# Side-chain replacements in a nanobody against a DUF4351 protein

The target is a DUF4351 domain-containing protein from Aphanizomenon.

Target sequence: MKKSLKKDYNKENKGDCNRGLQQGLQQGEQQGESVLVLRQLTKRFGEIEFSMREKIKKLPTTELEILGESLLDFSQIQDLIDWLAVH

Starting nanobody, numbered sequentially along the chain: QVQLVETGGGLVQPGGSLKLSCAASGSISSFLAVGWYRQAPGKQRELVATMFRGGPIISEDSVKGRFTISRDNAKNTVYLQMNSLKPEDTAVYYCNAEANSGYGAQYWGQGTQVTVSS

Modelled complex:
Amino acid sequence: MKKSLKKDYNKENKGDCNRGLQQGLQQGEQQGESVLVLRQLTKRFGEIEFSMREKIKKLPTTELEILGESLLDFSQIQDLIDWLAVH
Amino acid sequence: QVQLVETGGGLVQPGGSLKLSCAASGSISSFLAVGWYRQAPGKQRELVATMFRGGPIISEDSVKGRFTISRDNAKNTVYLQMNSLKPEDTAVYYCNAEANSGYGAQYWGQGTQVTVSS
């Protein structure tokens, strides 16, 4: 009886821990992707305008991954501006 | 040397509307970008919307469809029309202008408080 109660208690704590860890991993992935994309854009085009950097920092990982592929086809900074204006 | 002054903030109920104005002491048509940021208590300042010279608008996903940025170059004024306001929109709203690409010179207003509460 006591083992059953302790196991149930640990199951609930384990579930909350897994949810917090999953959220932390997703936030870390988004932050890492945004930093990498910004470094690549800066390498190609020089300093990125403040408002564009702020928008990129907030993009979800799905959009960051699309941007990461799309930036390989950008030829000028206007391509980035136009991309951000529609996403 | 440019001064930016925001007006139009206030208290509004959820679902309501406000229009913010930002008067500039110089020509806004010469800036690369003009726009709005906001800072809620305990949070970092975040982009709301910015308009680039030439027309493109970049905005935060949470305000798309609800907020509209516009400008009147003759009056050196930038506007933010805010519709369908939510409690989450409660913040100090700041006007911003970006002068030159690559050097990042920025001008900020003092901010105007927007409070959305029932």

All structures and binding outcomes here are computed rather than measured.

## Trial 1: F52->S

In the binder's CDR2, F52 rests against target E49, M52 and I81. F52->S is a large predicted loss for binding, and the starting design remains the incumbent. The variant has no reliable modelled pose, but serine is probably too small to cover the surface that the ring buries.

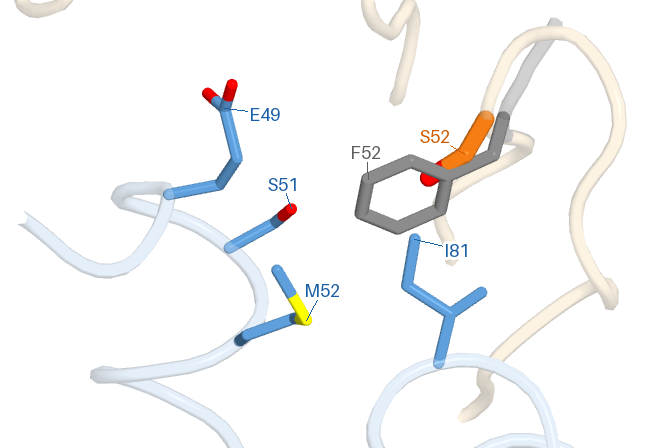
F52->S overlaid on the earlier pose, with the old side chain gray, the new one orange and target E49, S51, M52 and I81 blue. Throughout, dashed lines are the polar contacts of just the one model drawn; the text counts only contacts that most of the models share.

## Trial 2: L32->S

L32 in CDR1 lies against target E49. The predicted affinity conferred by L32->S exceeds that of the incumbent, so the replacement is kept. Serine hydrogen-bonds to E49, and binder S101 now meets that glutamate too. A small hydroxyl group plausibly suits the carboxylate better than a hydrocarbon does.

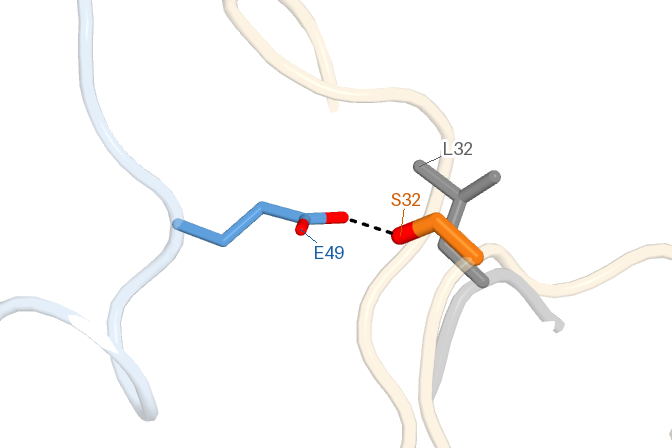
L32->S beside target E49.

## Trial 3: I58->L

I58 in CDR2 contacts target K55 and L84. Swap in I58->L and the nanobody ends up a weaker predicted binder, so isoleucine stays. Leucine retains both partners and also reaches target M52 and A85, so the contacts alone do not explain the loss.

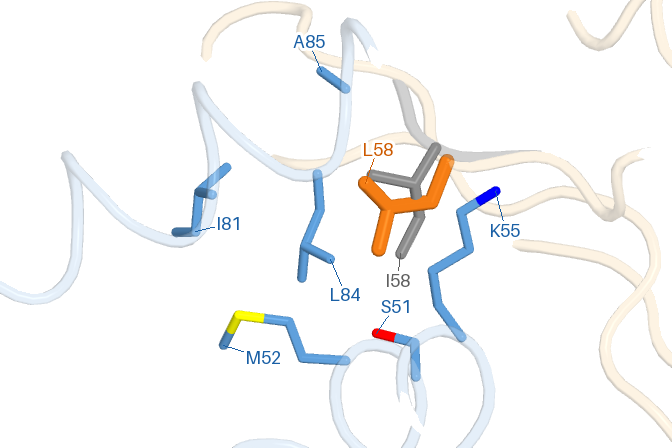
I58->L among target M52, K55, L84 and A85.

## Trial 4: S101->Y and Q106->E

In CDR3, S101 touches target E49 and Q106 touches target F50. With S101->Y and Q106->E together, predicted target engagement falls far below the incumbent's, and neither is kept. No dependable pose emerges, and this trial cannot separate added bulk from added negative charge.

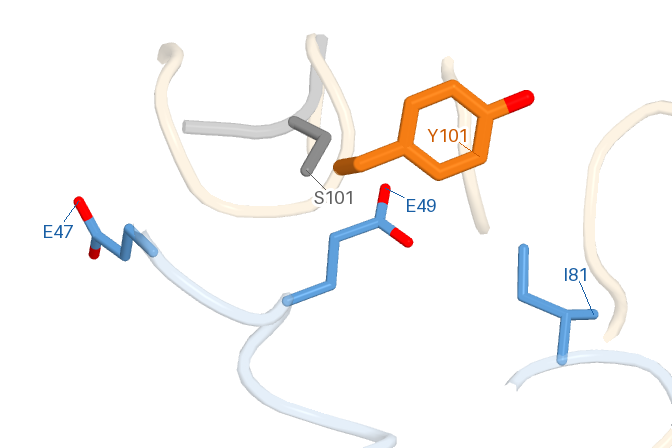
S101->Y from the paired variant, overlaid on the earlier pose near target E47, E49 and I81.

## Trial 5: S101->Y

Binder S101, next to target E49, now changes alone. In the S101->Y variant, the modelled interaction is greatly weakened, and serine is retained. The pose is again uncertain. Tyrosine is enough to cause a loss, perhaps because its ring crowds the space around E49.

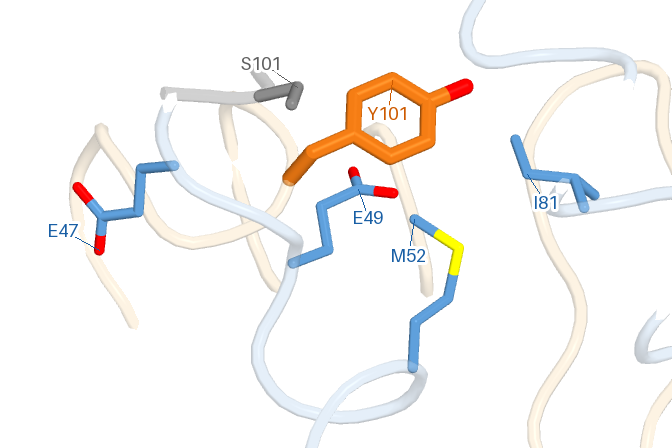
S101->Y overlaid on the earlier pose near target E47, E49, M52 and I81.

## Trial 6: I57->V and Y103->R

I57 in CDR2 grazes target A85, while Y103 in CDR3 has no consistent partner. Combining I57->V with Y103->R is a predicted gain for binding, and both enter the incumbent. V57 still grazes A85, and R103 just reaches target E47. Such faint contacts explain little, and neither replacement can be credited alone.

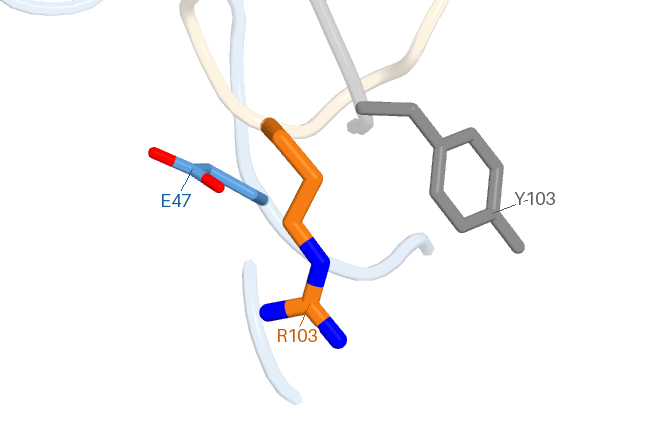
Y103->R near target E47.

## Trial 7: R103->Q

Binder R103 makes only glancing contact with target E47. The predicted affinity conferred by R103->Q roughly equals that of the incumbent, which keeps arginine. Glutamine brushes E47 in the same way, suggesting that a positive charge is unnecessary here.

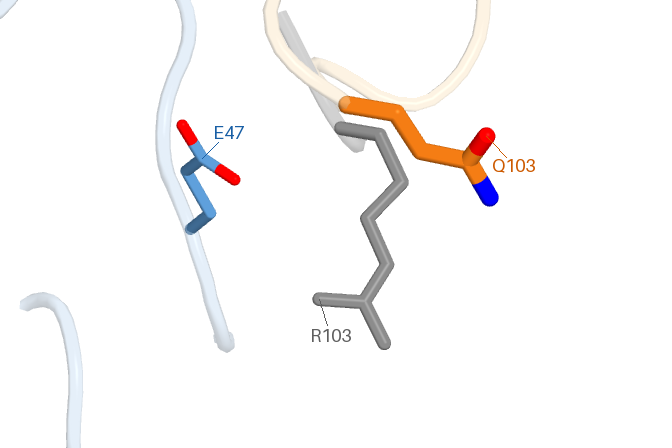
R103->Q near target E47.

## Trial 8: S59->G

S59 in CDR2 hydrogen-bonds through its backbone to target K55. Swap in S59->G and the nanobody is expected to bind far more weakly, so serine stays. The variant cannot be placed reliably. Glycine has the same backbone bonding groups, so its flexibility may be what unsettles this segment.

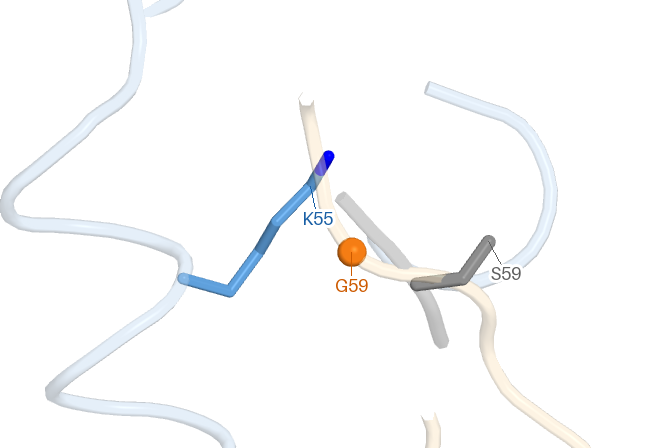
S59->G overlaid on the earlier pose beside target K55.

## Trial 9: I58->W and Q106->F

In the current incumbent, I58 sits against target S51, M52, L84 and A85, and Q106 against target F50. The joint effect of I58->W and Q106->F is sharply reduced predicted engagement, and both are dropped. No clear binding arrangement appears. Either aromatic ring could be too bulky for its site.

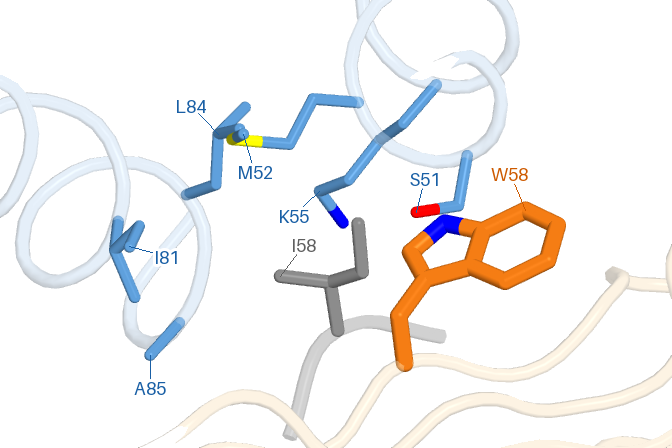
I58->W among target S51, M52, K55, L84 and A85.

## Trial 10: F52->N and P56->L

Binder F52 contacts target E49, M52 and I81, and its CDR2 neighbour P56 also leans on I81. In the variant with F52->N and P56->L, the computed interaction is much weakened, and the incumbent stands. The pose is unresolved. Losing the ring would echo trial 1, although losing proline's rigidity may also matter.

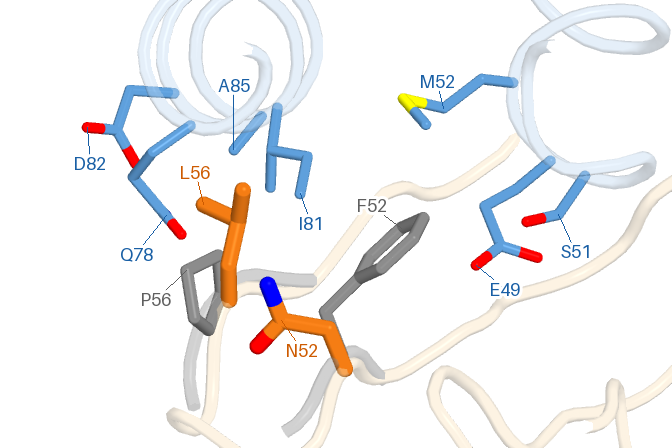
F52->N and P56->L overlaid on the earlier pose near target E49, M52, Q78, I81 and D82.

## Trial 11: G104->K

G104 in CDR3 scarcely reaches target E47. G104->K is predicted to be about binding-neutral and is not carried forward. Lysine lies against E47 without forming a salt bridge, so the opposite charges apparently bring little net benefit.

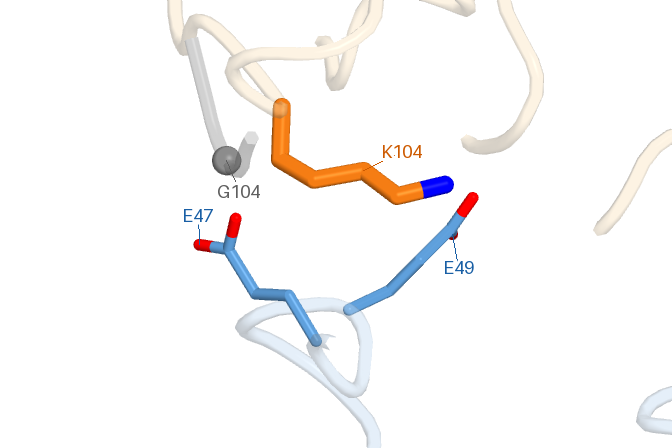
G104->K near target E47 and E49.

## Trial 12: F52->W and Q106->L

Binder F52 covers target E49, M52 and I81, while binder Q106 meets target F50. The predicted affinity conferred by F52->W with Q106->L trails far behind the incumbent's, and the pair is discarded. Both positions keep their partners, W52 adds a hydrogen bond to target S51, and binder Y37 reaches target E54. These contacts neither explain the loss nor assign it to one replacement.

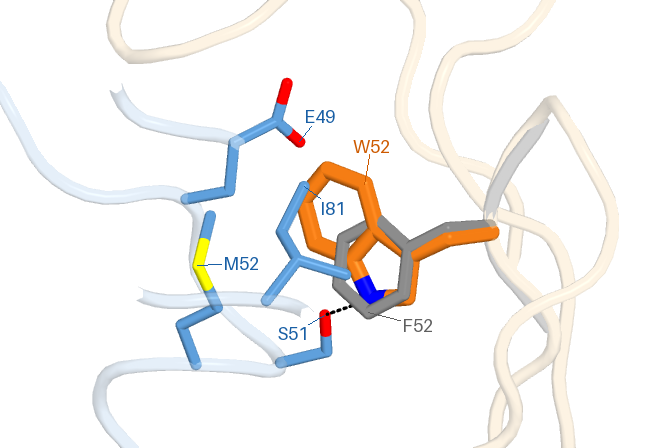
F52->W among target E49, S51, M52 and I81.

## Trial 13: V57->F and Q106->T

Binder V57 skims target A85, and binder Q106 rests on target F50. Swap in V57->F and Q106->T and the nanobody ends up a much weaker predicted binder, so neither is adopted. Without a trustworthy pose, crowding by phenylalanine and threonine's shorter reach both remain possible causes.

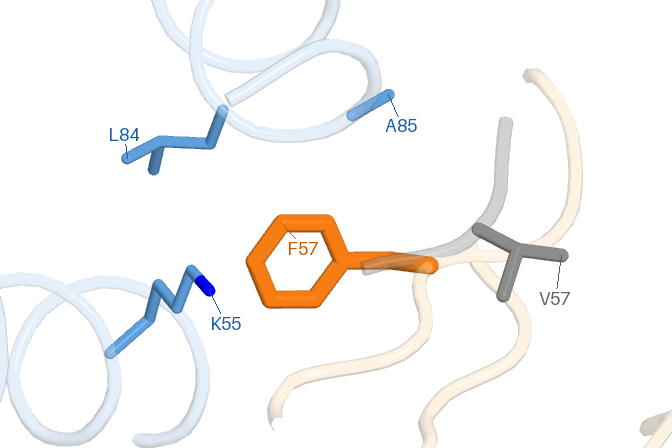
V57->F overlaid on the earlier pose near target K55, L84 and A85.

## Trial 14: Q106->W

Binder Q106, which contacts target F50, is here replaced alone. Under Q106->W, modelled target engagement is greatly reduced, and the incumbent keeps glutamine. Tryptophan touches target E49 and F50, but binder E98 loses a hydrogen bond to target S51. The large ring may disturb that neighbouring polar contact.

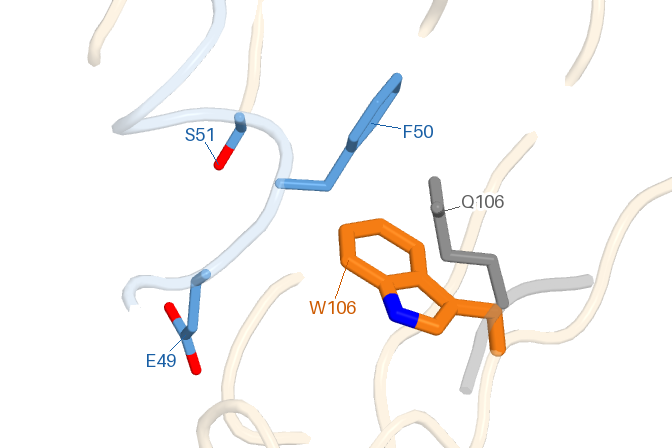
Q106->W beside target E49, F50 and S51.

## Trial 15: I58->T and G102->R

Binder I58 nestles against target S51, M52, L84 and A85, while G102 in CDR3 lightly touches target E47. In the variant with I58->T and G102->R, the predicted interaction is severely weakened, and both are dropped. No convincing pose results. Threonine may fit the largely nonpolar patch poorly, or arginine may distort CDR3.

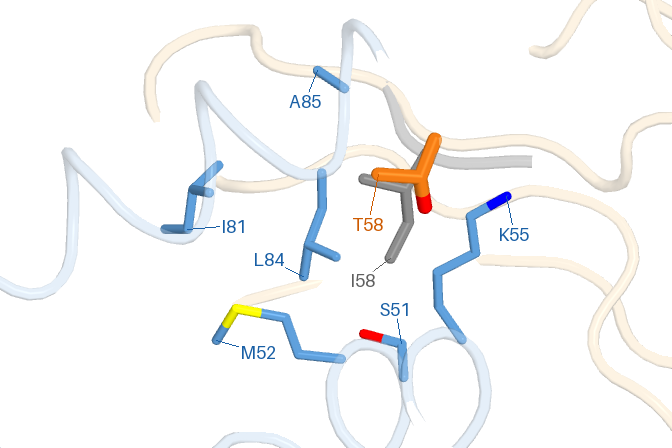
I58->T overlaid on the earlier pose near target S51, M52, L84 and A85.

## Trial 16: E98->Y

E98 in CDR3 lies against target E49 and F50, despite sharing E49's charge. It hydrogen-bonds to the target backbone at F50 and S51 and to the S51 side chain. E98->Y is a large predicted loss for binding, so glutamate stays. The variant's placement is uncertain, but the carboxylate's hydrogen bonds probably outweigh any repulsion.

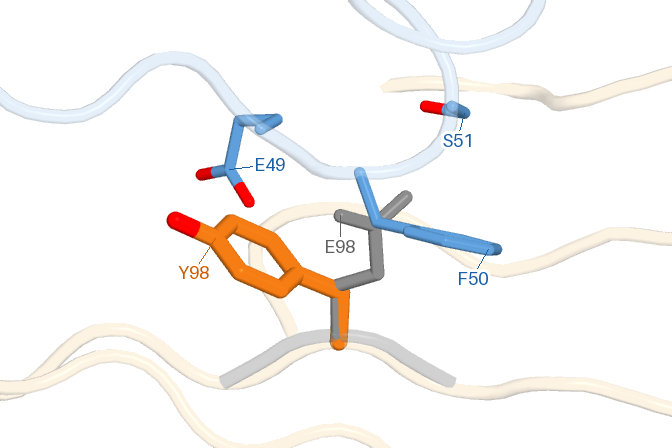
E98->Y overlaid on the earlier pose beside target E49, F50 and S51.

## Trial 17: S32->M and V57->I

Binder S32 hydrogen-bonds to target E49, and binder V57 grazes target A85. The predicted affinity conferred by S32->M with V57->I trails that of the incumbent, which is retained. Methionine touches E49 without the hydrogen bond, and I57 still grazes A85.

Binder L47 shifts from target K55 to S51, while binder E98 loses its packing against target F50 and its bond to the S51 backbone. The lost hydrogen bonds may account for the decline, though neither replacement is isolated.

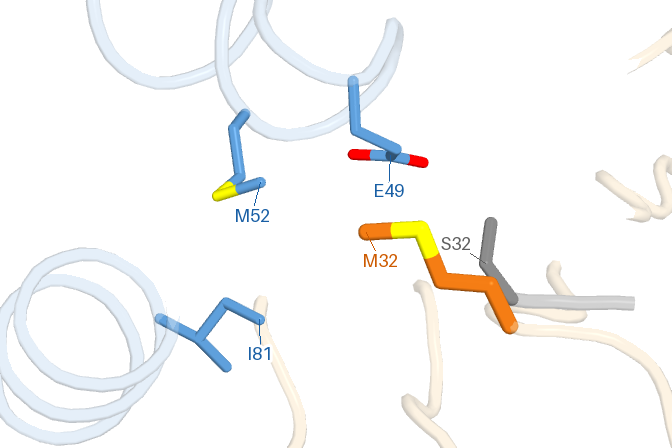
S32->M near target E49, M52 and I81.

## Trial 18: G104->V

Binder G104 has only marginal contact with target E47. Swap in G104->V and the nanobody ends up a far stronger predicted binder, becoming the incumbent. V104 fits against target E47 and E49 and hydrogen-bonds to E47 through its own backbone.

Binder N100 now bonds to the E47 backbone and both touches and hydrogen-bonds to E49, while the charge of binder E98 no longer sits close to that of E49. Since lysine at 104 changes little, valine's compact, branched shape may be what settles the loop.

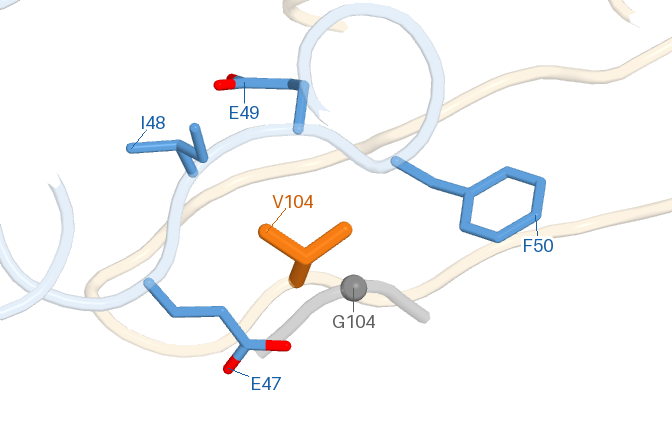
G104->V beside target E47, I48, E49 and F50.

## The resulting design

The best design carries L32->S, I57->V, Y103->R and G104->V. It is predicted to bind far better than the starting nanobody, and its interface is modelled with confidence.

Final sequence: QVQLVETGGGLVQPGGSLKLSCAASGSISSFSAVGWYRQAPGKQRELVATMFRGGPVISEDSVKGRFTISRDNAKNTVYLQMNSLKPEDTAVYYCNAEANSGRVAQYWGQGTQVTVSS

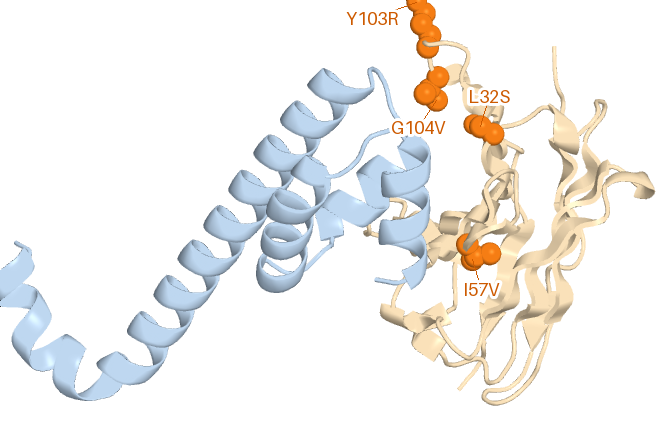
The whole final complex, with the target pale blue, the binder pale orange and the side chains that differ from the start as orange spheres.

## What this target wants from a binder

Along target E47 to S51, the predictions favor hydrogen bonding and compact side chains: serine at binder position 32, glutamate at 98, a small residue at 101 and valine at 104. Binder N100 adds hydrogen bonds, and Q106 joins framework Y37 and W108 around target F50. Added positive charge near target E47 shows no clear benefit.

Over target M52, I81 and L84, they favor phenylalanine at binder position 52 and isoleucine at 58, with serine rather than glycine at 59. V57 and R103 are supported only as a pair, and glutamine serves about as well at 103. Binder E46 and D61 form modelled salt bridges with target K58 and K55, respectively, though their importance is untested.

The predictions disfavor shrinking binder F52 to a small polar residue, exchanging I58 even for leucine, and placing large aromatic rings at 98, 101 or 106. Every variant that replaces Q106 fares far worse, although only tryptophan is tested alone, so glutamine is the favored choice there.